# Nanobody variants against a DUF1828 protein from Dolosigranulum pigrum

This site on the DUF1828 domain-containing protein of Dolosigranulum pigrum mixes exposed hydrophobic side chains with acidic ones. A binder has to cover the greasy patches without leaving the neighbouring carboxylates deprived of both water and polar partners. Every structure and effect described here is computed, not measured.

Target sequence: MTDEIISIRKLENTSPHFTVYELLTDRLNHINDHIVIYKVVNNQGQSYLEDDGWTLNELKMYGIKISGSVSERIYELLADHHVYRGFEQDNLYTGICSEDEIGDEVTSLLDVISSIYKEFLE

Starting nanobody: QGQLVESGGGLVQPGGSLRLSCADAGDTFSTSSYAWYRQAPGKERELVARIKPRGGTGYADFVKGRFTISRDNAKSTLYLQMNSLKPEDTAMYYCARREFGPDGERYWGQGTRVTVSA

Predicted starting complex, target first:
């Protein structure tokens, strides 16, 4: 567990292809709630991280449209951190990485999530 | 793969309450995140409330304090308790499920109608 992870909880699921872990982090969002991200692990031990769409949908819940210059700015932030936006789900996710690399990917994802909250909701 | 079925909509006077339900026949309920959306005629569908697999919630500013999302994993059912209803809450209400994965999909129910008028 990296220094930024407070707790890890395996989500109960029956999928033969993925195991999902909920990661409670020590980073706080714009309302002082802990940021939660997810580690998704395939049967070969490869992982990626995602935010379950929470970040971009928080913007939408505040009435911010993710279009035009807002969308372009979000893309710039994501590219700076090597994080991707899911086409239909608006989830933010990392590339596939090994368990040795997961700590750096946690930091990258949390950094971009924090940047988005700071720029658009603070 | 289960199907999402909303119920509990109806006609109610301003200030009234309704409880919406969304039954999910699939067996991944406890590992899925859920949301309620609404769509008034001629308007875009908008996110109302959401709930994480382990219970954390979020609400749109226009419903905060009046609506409560909850889930009952034993019954595989999502709820939206709607209090202090206003005419502007009139809409078709949809539940949605998201599954994890880089290509994860969002699945929608058929919707249930809520009408708030004197």
């Amino acid at each position: 567990m990296t220094d930024e992870i407070i707790s890890i909880r395996k989500l109960e699921n029956t999928s033969p292809h993925f195991t999902v872990y909920e990661l409670l982090t020590d980073r706080l969002n714009h309302i002082n709630d802990h940021i939660v991200i997810y580690k998704v692990v395939n049967n070969q031990g490869q992982s990626y991280l995602e935010d379950d769409g929470w970040t971009l949908n928080e913007l939408k819940m505040y009435g911010i449209k993710i279009s035009g210059s807002v969308s372009e700015r979000i893309y710039e932030l994501l590219a700076d951190h090597h994080v991707y936006r899911g086409f239909e789900q608006d989830n933010l996710y990392t590339g596939i990485c090994s368990e040795d690399e997961i700590g750096d990917e946690v930091t990258s994802l949390l950094d971009v999530i924090s940047s988005i909250y700071k720029e658009f909701l603070e | 793969q289960g199907q999402l079925v909303e119920s509990g909509g109806g006609l109610v006077q301003p200030g009234g309450s309704l409880r919406l339900s969304c039954a999910d026949a699939g067996d991944t309920f406890s590992t899925s995140s859920y949301a309620w959306y609404r769509q008034a005629p001629g308007k875009e569908r908008e996110l109302v409330a959401r709930i994480k697999p382990r219970g954390g919630t979020g609400y749109a500013d226009f419903v905060k304090g009046r609506f409560t999302i909850s889930r009952d994993n034993a019954k595989s059912t999502l709820y939206l308790q709607m209090n202090s209803l206003k005419p502007e809450d009139t809409a078709m209400y949809y539940c949605a499920r998201r599954e994890f994965g880089p290509d994860g999909e969002r699945y929608w129910g058929q919707g249930t109608r809520v009408t708030v008028s004197a």

Numbering runs sequentially along each chain, and residues belong to the nanobody unless assigned to the target. Each mutant is built on the current lead and compared with it.

## T31S and E105K

The predicted verdict on T31S with E105K is stabilizing for binding. In CDR1, Thr31 rests against target Leu11, Glu12 and Asn13, whereas Ser31 hydrogen-bonds to the target's Asn13 backbone and meets Thr14. Position 105 in CDR3 only grazes target Gln89 either way. Neither change is isolated, and both carry forward.

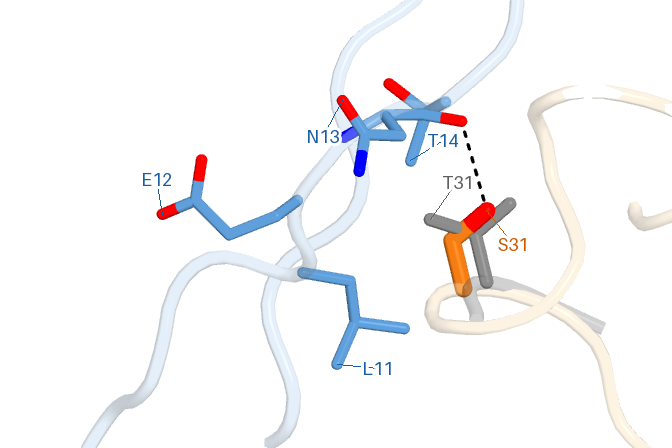
T31S beside target Leu11 to Thr14, with the old side chain gray, the new one orange and target residues blue. Only one of the repeated predictions is pictured each time, with dashes for its possible hydrogen bonds; the text counts only contacts that most of the models share.

## G58R and K105L

With G58R and K105L, binding is expected to decrease. Arg58 in CDR2 reaches target Ile31, Trp54 and Met61 and pairs with target Glu58, while Leu105 stays peripheral. The added contacts do not explain the loss, though crowding at a former glycine could. The lead is unchanged.

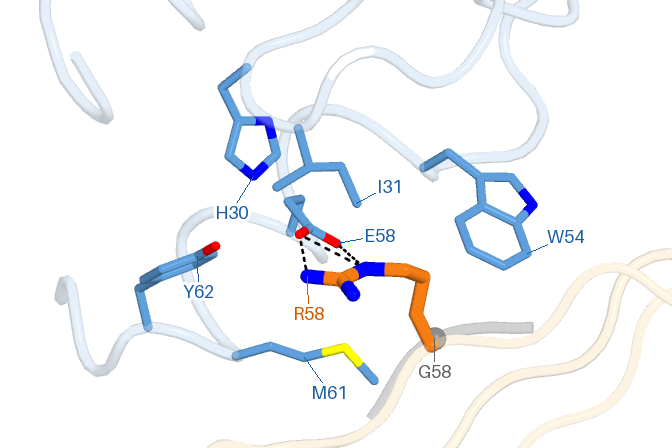
G58R with target Ile31, Trp54, Glu58 and Met61.

## S31T and P53V

Following S31T and P53V, the nanobody is predicted to bind much more weakly. Thr31 gives up the hydrogen bond to target Asn13. Val53 keeps proline's contact with target Leu11, but neighbouring Lys52 and Arg54 lose contacts, suggesting that proline helps shape CDR2. Both changes are dropped.

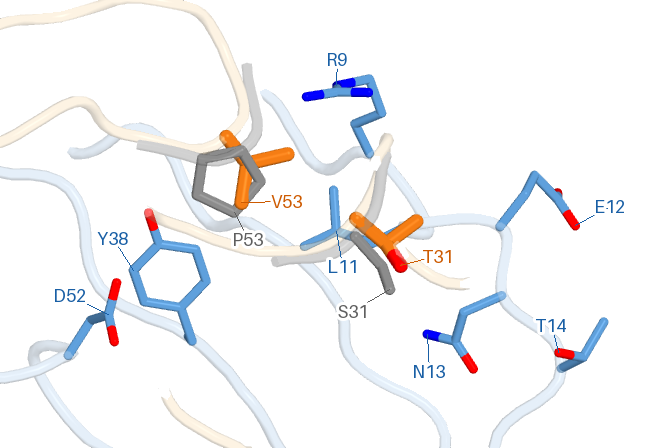
S31T and P53V with target Leu11, Glu12 and Asn13.

## F100M and G104Y

Given F100M and G104Y, expected binding is essentially unaltered. In CDR3, Met100 retains target Tyr38, Glu50 and Asp52 but loses the ring's hydrophobic partners, including target Leu11 and Val20. Tyr104 adds contact with target Asn91, possibly compensating. The current lead stays.

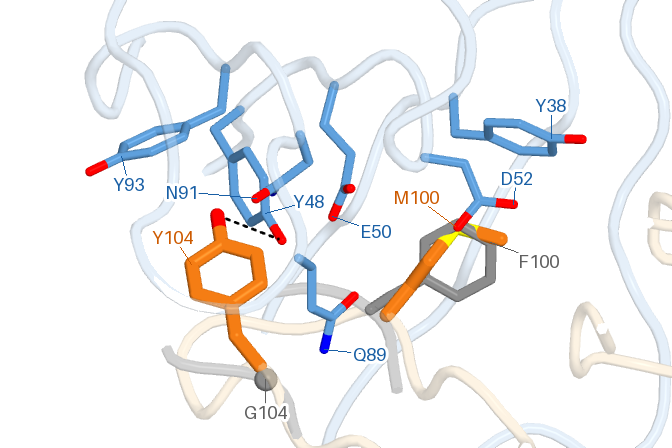
F100M and G104Y with target Tyr38, Glu50, Asp52 and Asn91.

## S30G, S31T, E99D and F100L

With S30G, S31T, E99D and F100L, modelled engagement remains about steady. Both serines' hydrogen bonds to the target's Glu12–Asn13 loop disappear, Leu100 covers less than phenylalanine, and position 99 still lacks a stable partner. The contacts do not explain why these losses are tolerated. Nothing carries forward.

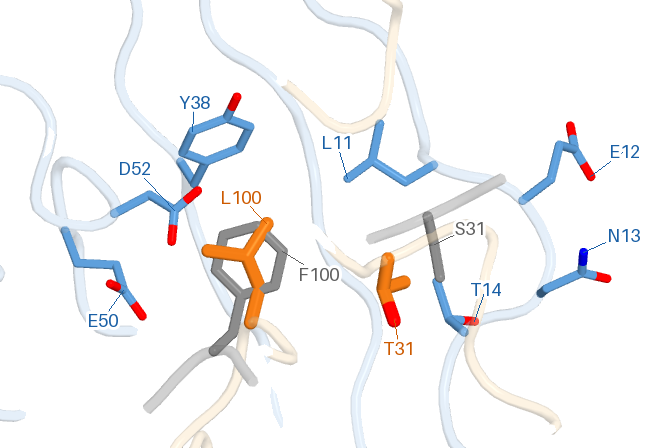
F100L and S31T with target Leu11, Thr14, Tyr38 and Asp52.

## R54N and Y59V

I'd call R54N with Y59V a predicted winner for binding. Arg54 in CDR2 forms a salt bridge with target Glu22 but also sits near target Arg9. Neutral Asn54 holds that glutamate through a backbone hydrogen bond, plausibly relieving charge repulsion. Position 59 only brushes target Met61 before and after. Both changes enter the lead.

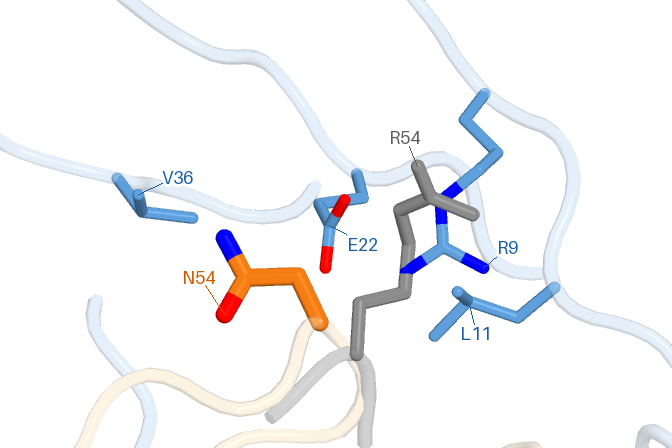
R54N with target Arg9, Leu11 and Glu22.

## R50W and R98Y

R50W with R98Y is computed to be strongly destabilizing for binding. Trp50 in CDR2 still lies against target Trp54, but loses arginine's hydrogen bonds to the target backbone and its salt bridge to target Glu58. Tyr98 in CDR3 loses salt bridges to target Glu50 and Asp52. Removing both cations may leave this acidic surface poorly matched. The lead stands.

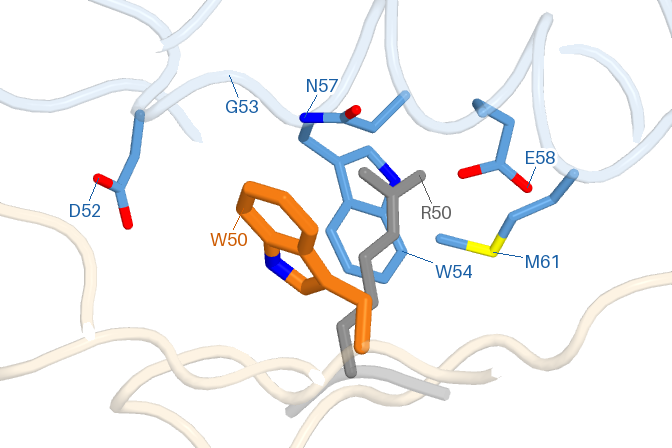
R50W with target Gly53, Trp54, Asn57 and Glu58.

## S30K, I51V, K52L and G104P

Once S30K, I51V, K52L and G104P are made, binding is expected to fall sharply. Leu52 keeps lysine's contacts with target Val36 and Trp54, while Lys30 and Val51 have no stable partners. Pro104 settles against target Gln89, and Pro102 leaves target Tyr48. These modest shifts do not account for so large a drop, and the mutant is set aside.

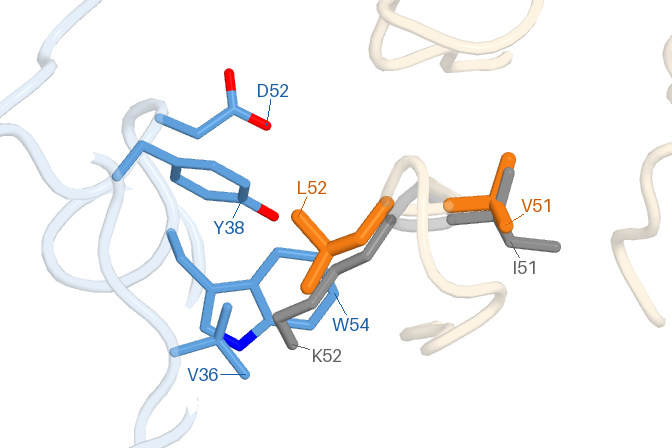
K52L and I51V with target Val36, Tyr38 and Trp54.

## S31L, I51F, K52I and R98S

Following S31L, I51F, K52I and R98S, predicted binding is far weaker. In the lead, Ser31 hydrogen-bonds to target Glu12, Lys52 lies along target Val36 and Trp54, and Arg98 pairs with target Glu50 and Asp52. The mutant cannot be placed reliably, so its contacts are unknown. It is not kept.

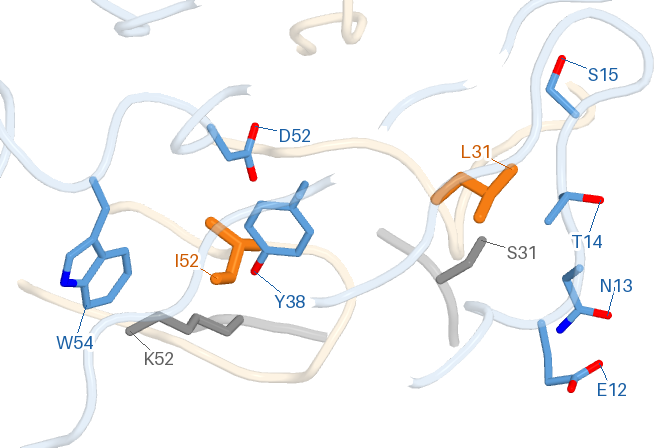
S31L and K52I with target Glu12, Asn13 and Trp54.

## D27L, P53R, E99N and P102L

Given D27L, P53R, E99N and P102L, expected binding is greatly diminished. Arg53 gains a salt bridge to target Asp52 but leaves target Leu11, and Leu102 loses target Phe18 and Tyr48. Asn99 adds a backbone bond to target Gln89, while Leu27 remains marginal. Replacing both prolines may cost more in fit than the new bonds return. The lead holds.

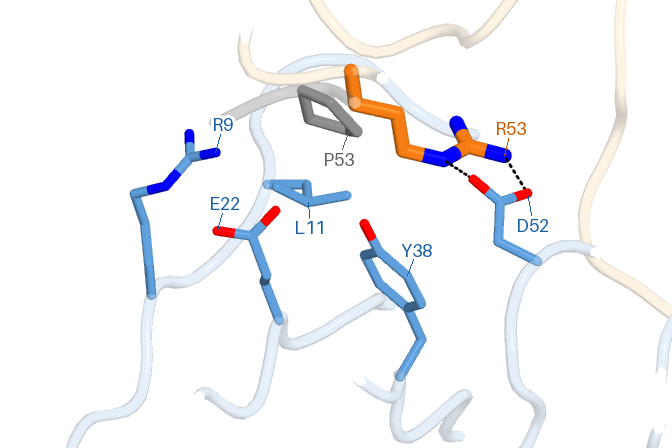
P53R with target Leu11, Tyr38 and Asp52.

## K52R, G58A, R98Y and R106I

With K52R, G58A, R98Y and R106I, modelled engagement intensifies. Arg52 keeps target Val36 and Trp54, and Ala58 sets a methyl against target Trp54 and Met61. Ile106 lies along target Glu88 and Gln89, trading a hydrogen bond to the latter for a backbone bond to the former.

Tyr98 gives up its predecessor's salt bridges, but Arg50 now pairs with target Asp52. This handover may explain why R98Y is accommodated here but not alongside R50W. All four changes carry forward and share the credit.

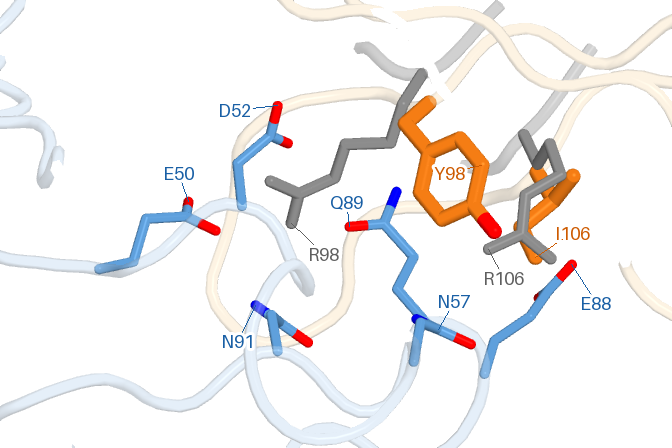
R98Y and R106I with target Glu50, Asp52, Glu88 and Gln89.

## N54S and G56L

I'd call N54S with G56L neutral for predicted binding. Ser54 makes backbone hydrogen bonds to target Glu22 and Tyr38, and Leu56 in CDR2 reaches target Trp54. Loss of the salt bridge from Arg50 to target Asp52 may offset these gains. Neither change is retained.

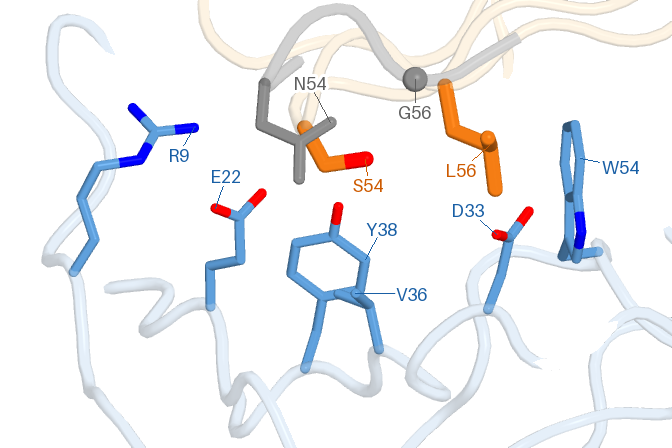
N54S and G56L with target Glu22, Tyr38 and Trp54.

## T28E and G56V

The computed verdict on T28E with G56V is neutral for binding. Glu28 in CDR1 touches target Thr14 as threonine does. Val56 adds contact with target Trp54, while Arg50 again loses its salt bridge. Extra hydrophobic bulk at 56 seems to offer little, and the lead stays.

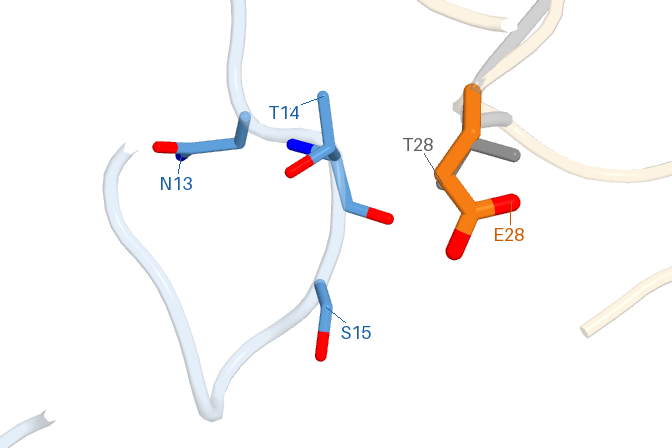
T28E with target Asn13, Thr14 and Ser15.

## I51P, Y98L, F100A and I106V

With I51P, Y98L, F100A and I106V, binding is expected to decrease steeply. Ala100 cannot span the surface that phenylalanine covers around target Val20 and Tyr38, Leu98 and Val106 draw back from target Gln89, and the nanobody shifts position. Pro51 may also distort the backbone leading into CDR2. All four are dropped.

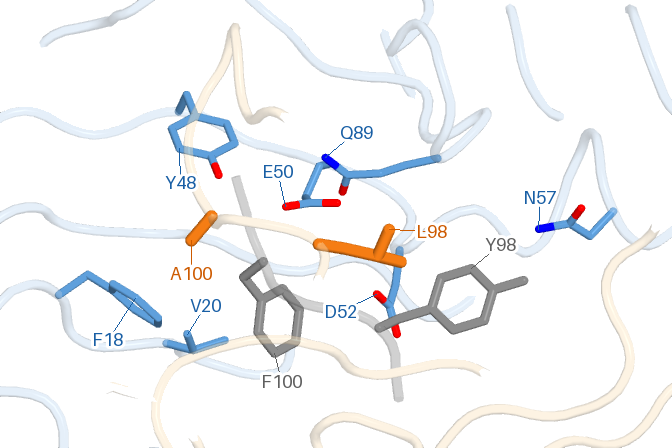
F100A and Y98L with target Phe18, Val20, Tyr48 and Gln89.

## R52K and P102E

Following R52K and P102E, the nanobody is predicted to bind about as strongly as before. Lys52 preserves contact with target Val36 and Trp54, so either long cation appears suitable. Glu102 loses target Tyr93 but adds a backbone bond to target Tyr48. The lead is unchanged.

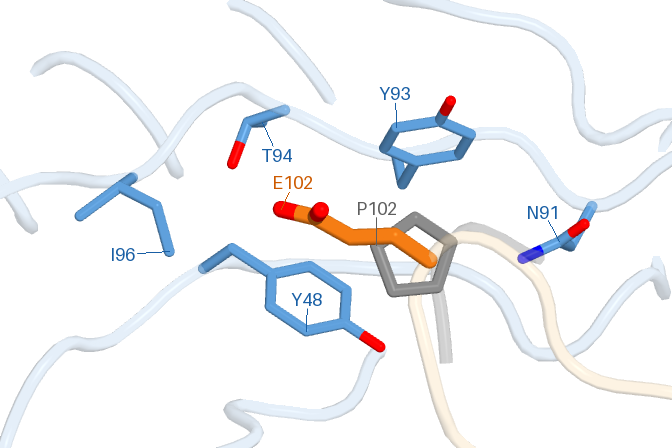
P102E with target Tyr48, Asn91 and Tyr93.

## K105P and I106Q

Given K105P and I106Q, expected binding is diminished. In the current lead, Lys105 forms a salt bridge with target Glu88, and Ile106 adds packing and a backbone bond there. Pro105 and Gln106 retain only target Gln89, so releasing the glutamate is a plausible cause. Neither carries forward.

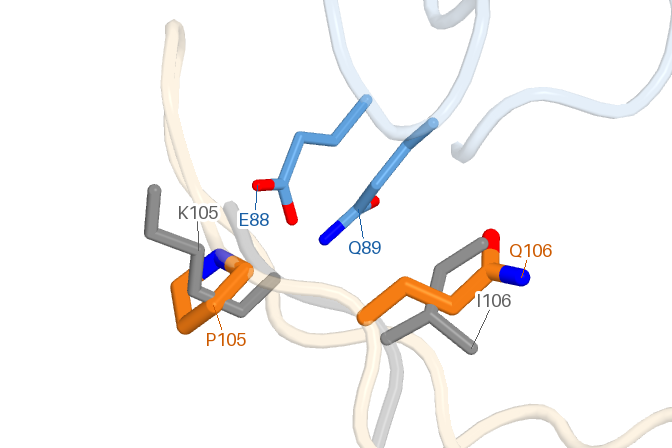
I106Q and K105P with target Glu88 and Gln89.

## G101M and P102K

With G101M and P102K, modelled engagement stays roughly level. Met101 keeps glycine's hydrogen bonds to target Tyr48, Glu50 and Asn91, while Lys102 retains target Tyr48 and Tyr93 and adds backbone bonds. This part of CDR3 appears to work largely through its main chain. The current lead remains.

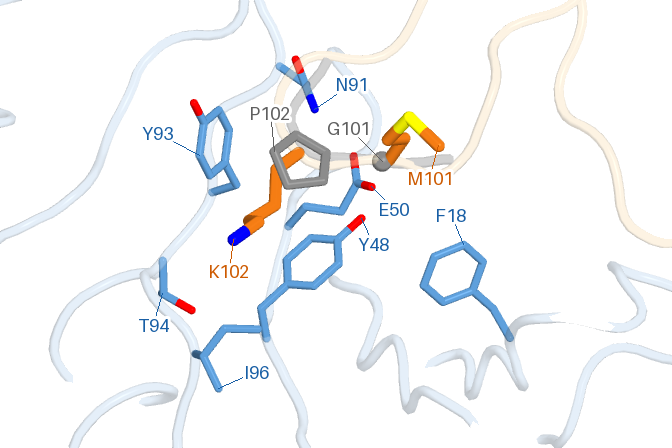
P102K and G101M with target Tyr48, Glu50, Asn91 and Tyr93.

## D27N and A58W

I'd call D27N with A58W a heavy loser for predicted binding. Position 27 only skims target Asn13 in either form. Trp58 extends beyond alanine's partners to target Ile31, Glu58 and Tyr62. As with arginine here, more contact accompanies a poorer result, suggesting limited room against the target helix. Both changes are discarded.

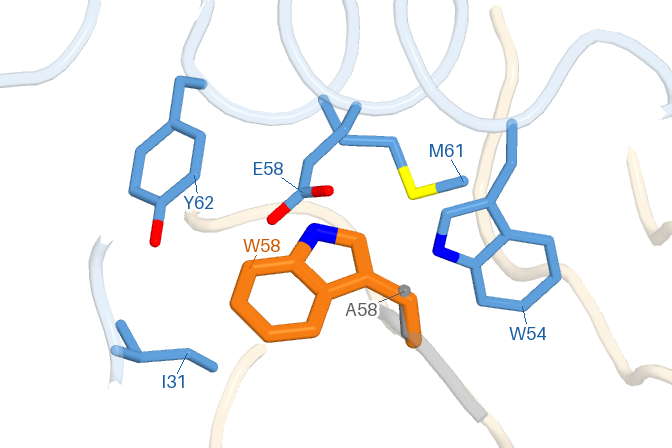
A58W with target Ile31, Trp54, Met61 and Tyr62.

## The resulting design and what the target wants

The best design of the series carries T31S, K52R, R54N, G58A, Y59V, R98Y, E105K and R106I, and its predicted binding is far better than that of the start.

Final sequence: QGQLVESGGGLVQPGGSLRLSCADAGDTFSSSSYAWYRQAPGKERELVARIRPNGGTAVADFVKGRFTISRDNAKSTLYLQMNSLKPEDTAMYYCARYEFGPDGKIYWGQGTRVTVSA

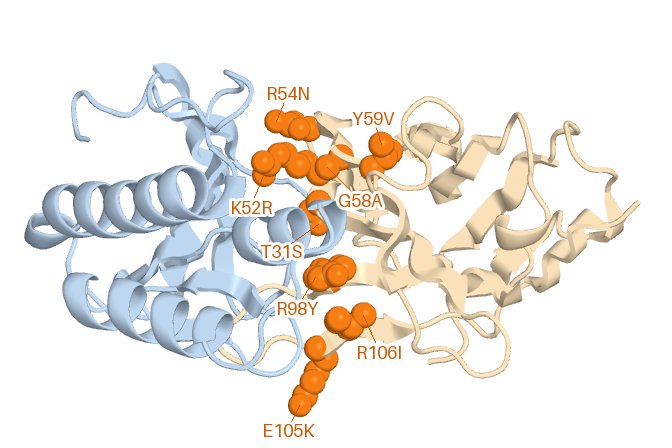
The final complex, with the target pale blue, the nanobody pale orange and side chains that differ from the start as orange spheres.

Because changes come in groups, preferences at single positions are inferences. In CDR2, the predictions favor arginine at 50 to pair with target Asp52 and bond to the nearby backbone, arginine or lysine at 52 along target Val36 and Trp54, and proline at 53. They favor a small, neutral polar residue at 54, near target Arg9 and Glu22, and alanine at 58 against the target helix. In CDR1, Ser31 offers hydrogen bonds to the target's Glu12–Asn13 loop, though threonine is sometimes tolerated.

In CDR3, the predictions favor a sizeable hydrophobic residue at 100 over the target strands, with phenylalanine, methionine and leucine all accommodated. Positions 101 and 102 accept varied side chains while backbone bonding persists. Tyr98, Lys105 and Ile106 suit the target's Glu88–Gln89 loop.

The changes to avoid are those that accompany predicted losses: bulk at 58, tryptophan at 50, replacement of Ile51 or Pro53, branched aliphatic residues at 52, alanine at 100, and substitutions at 105 and 106 that release target Glu88.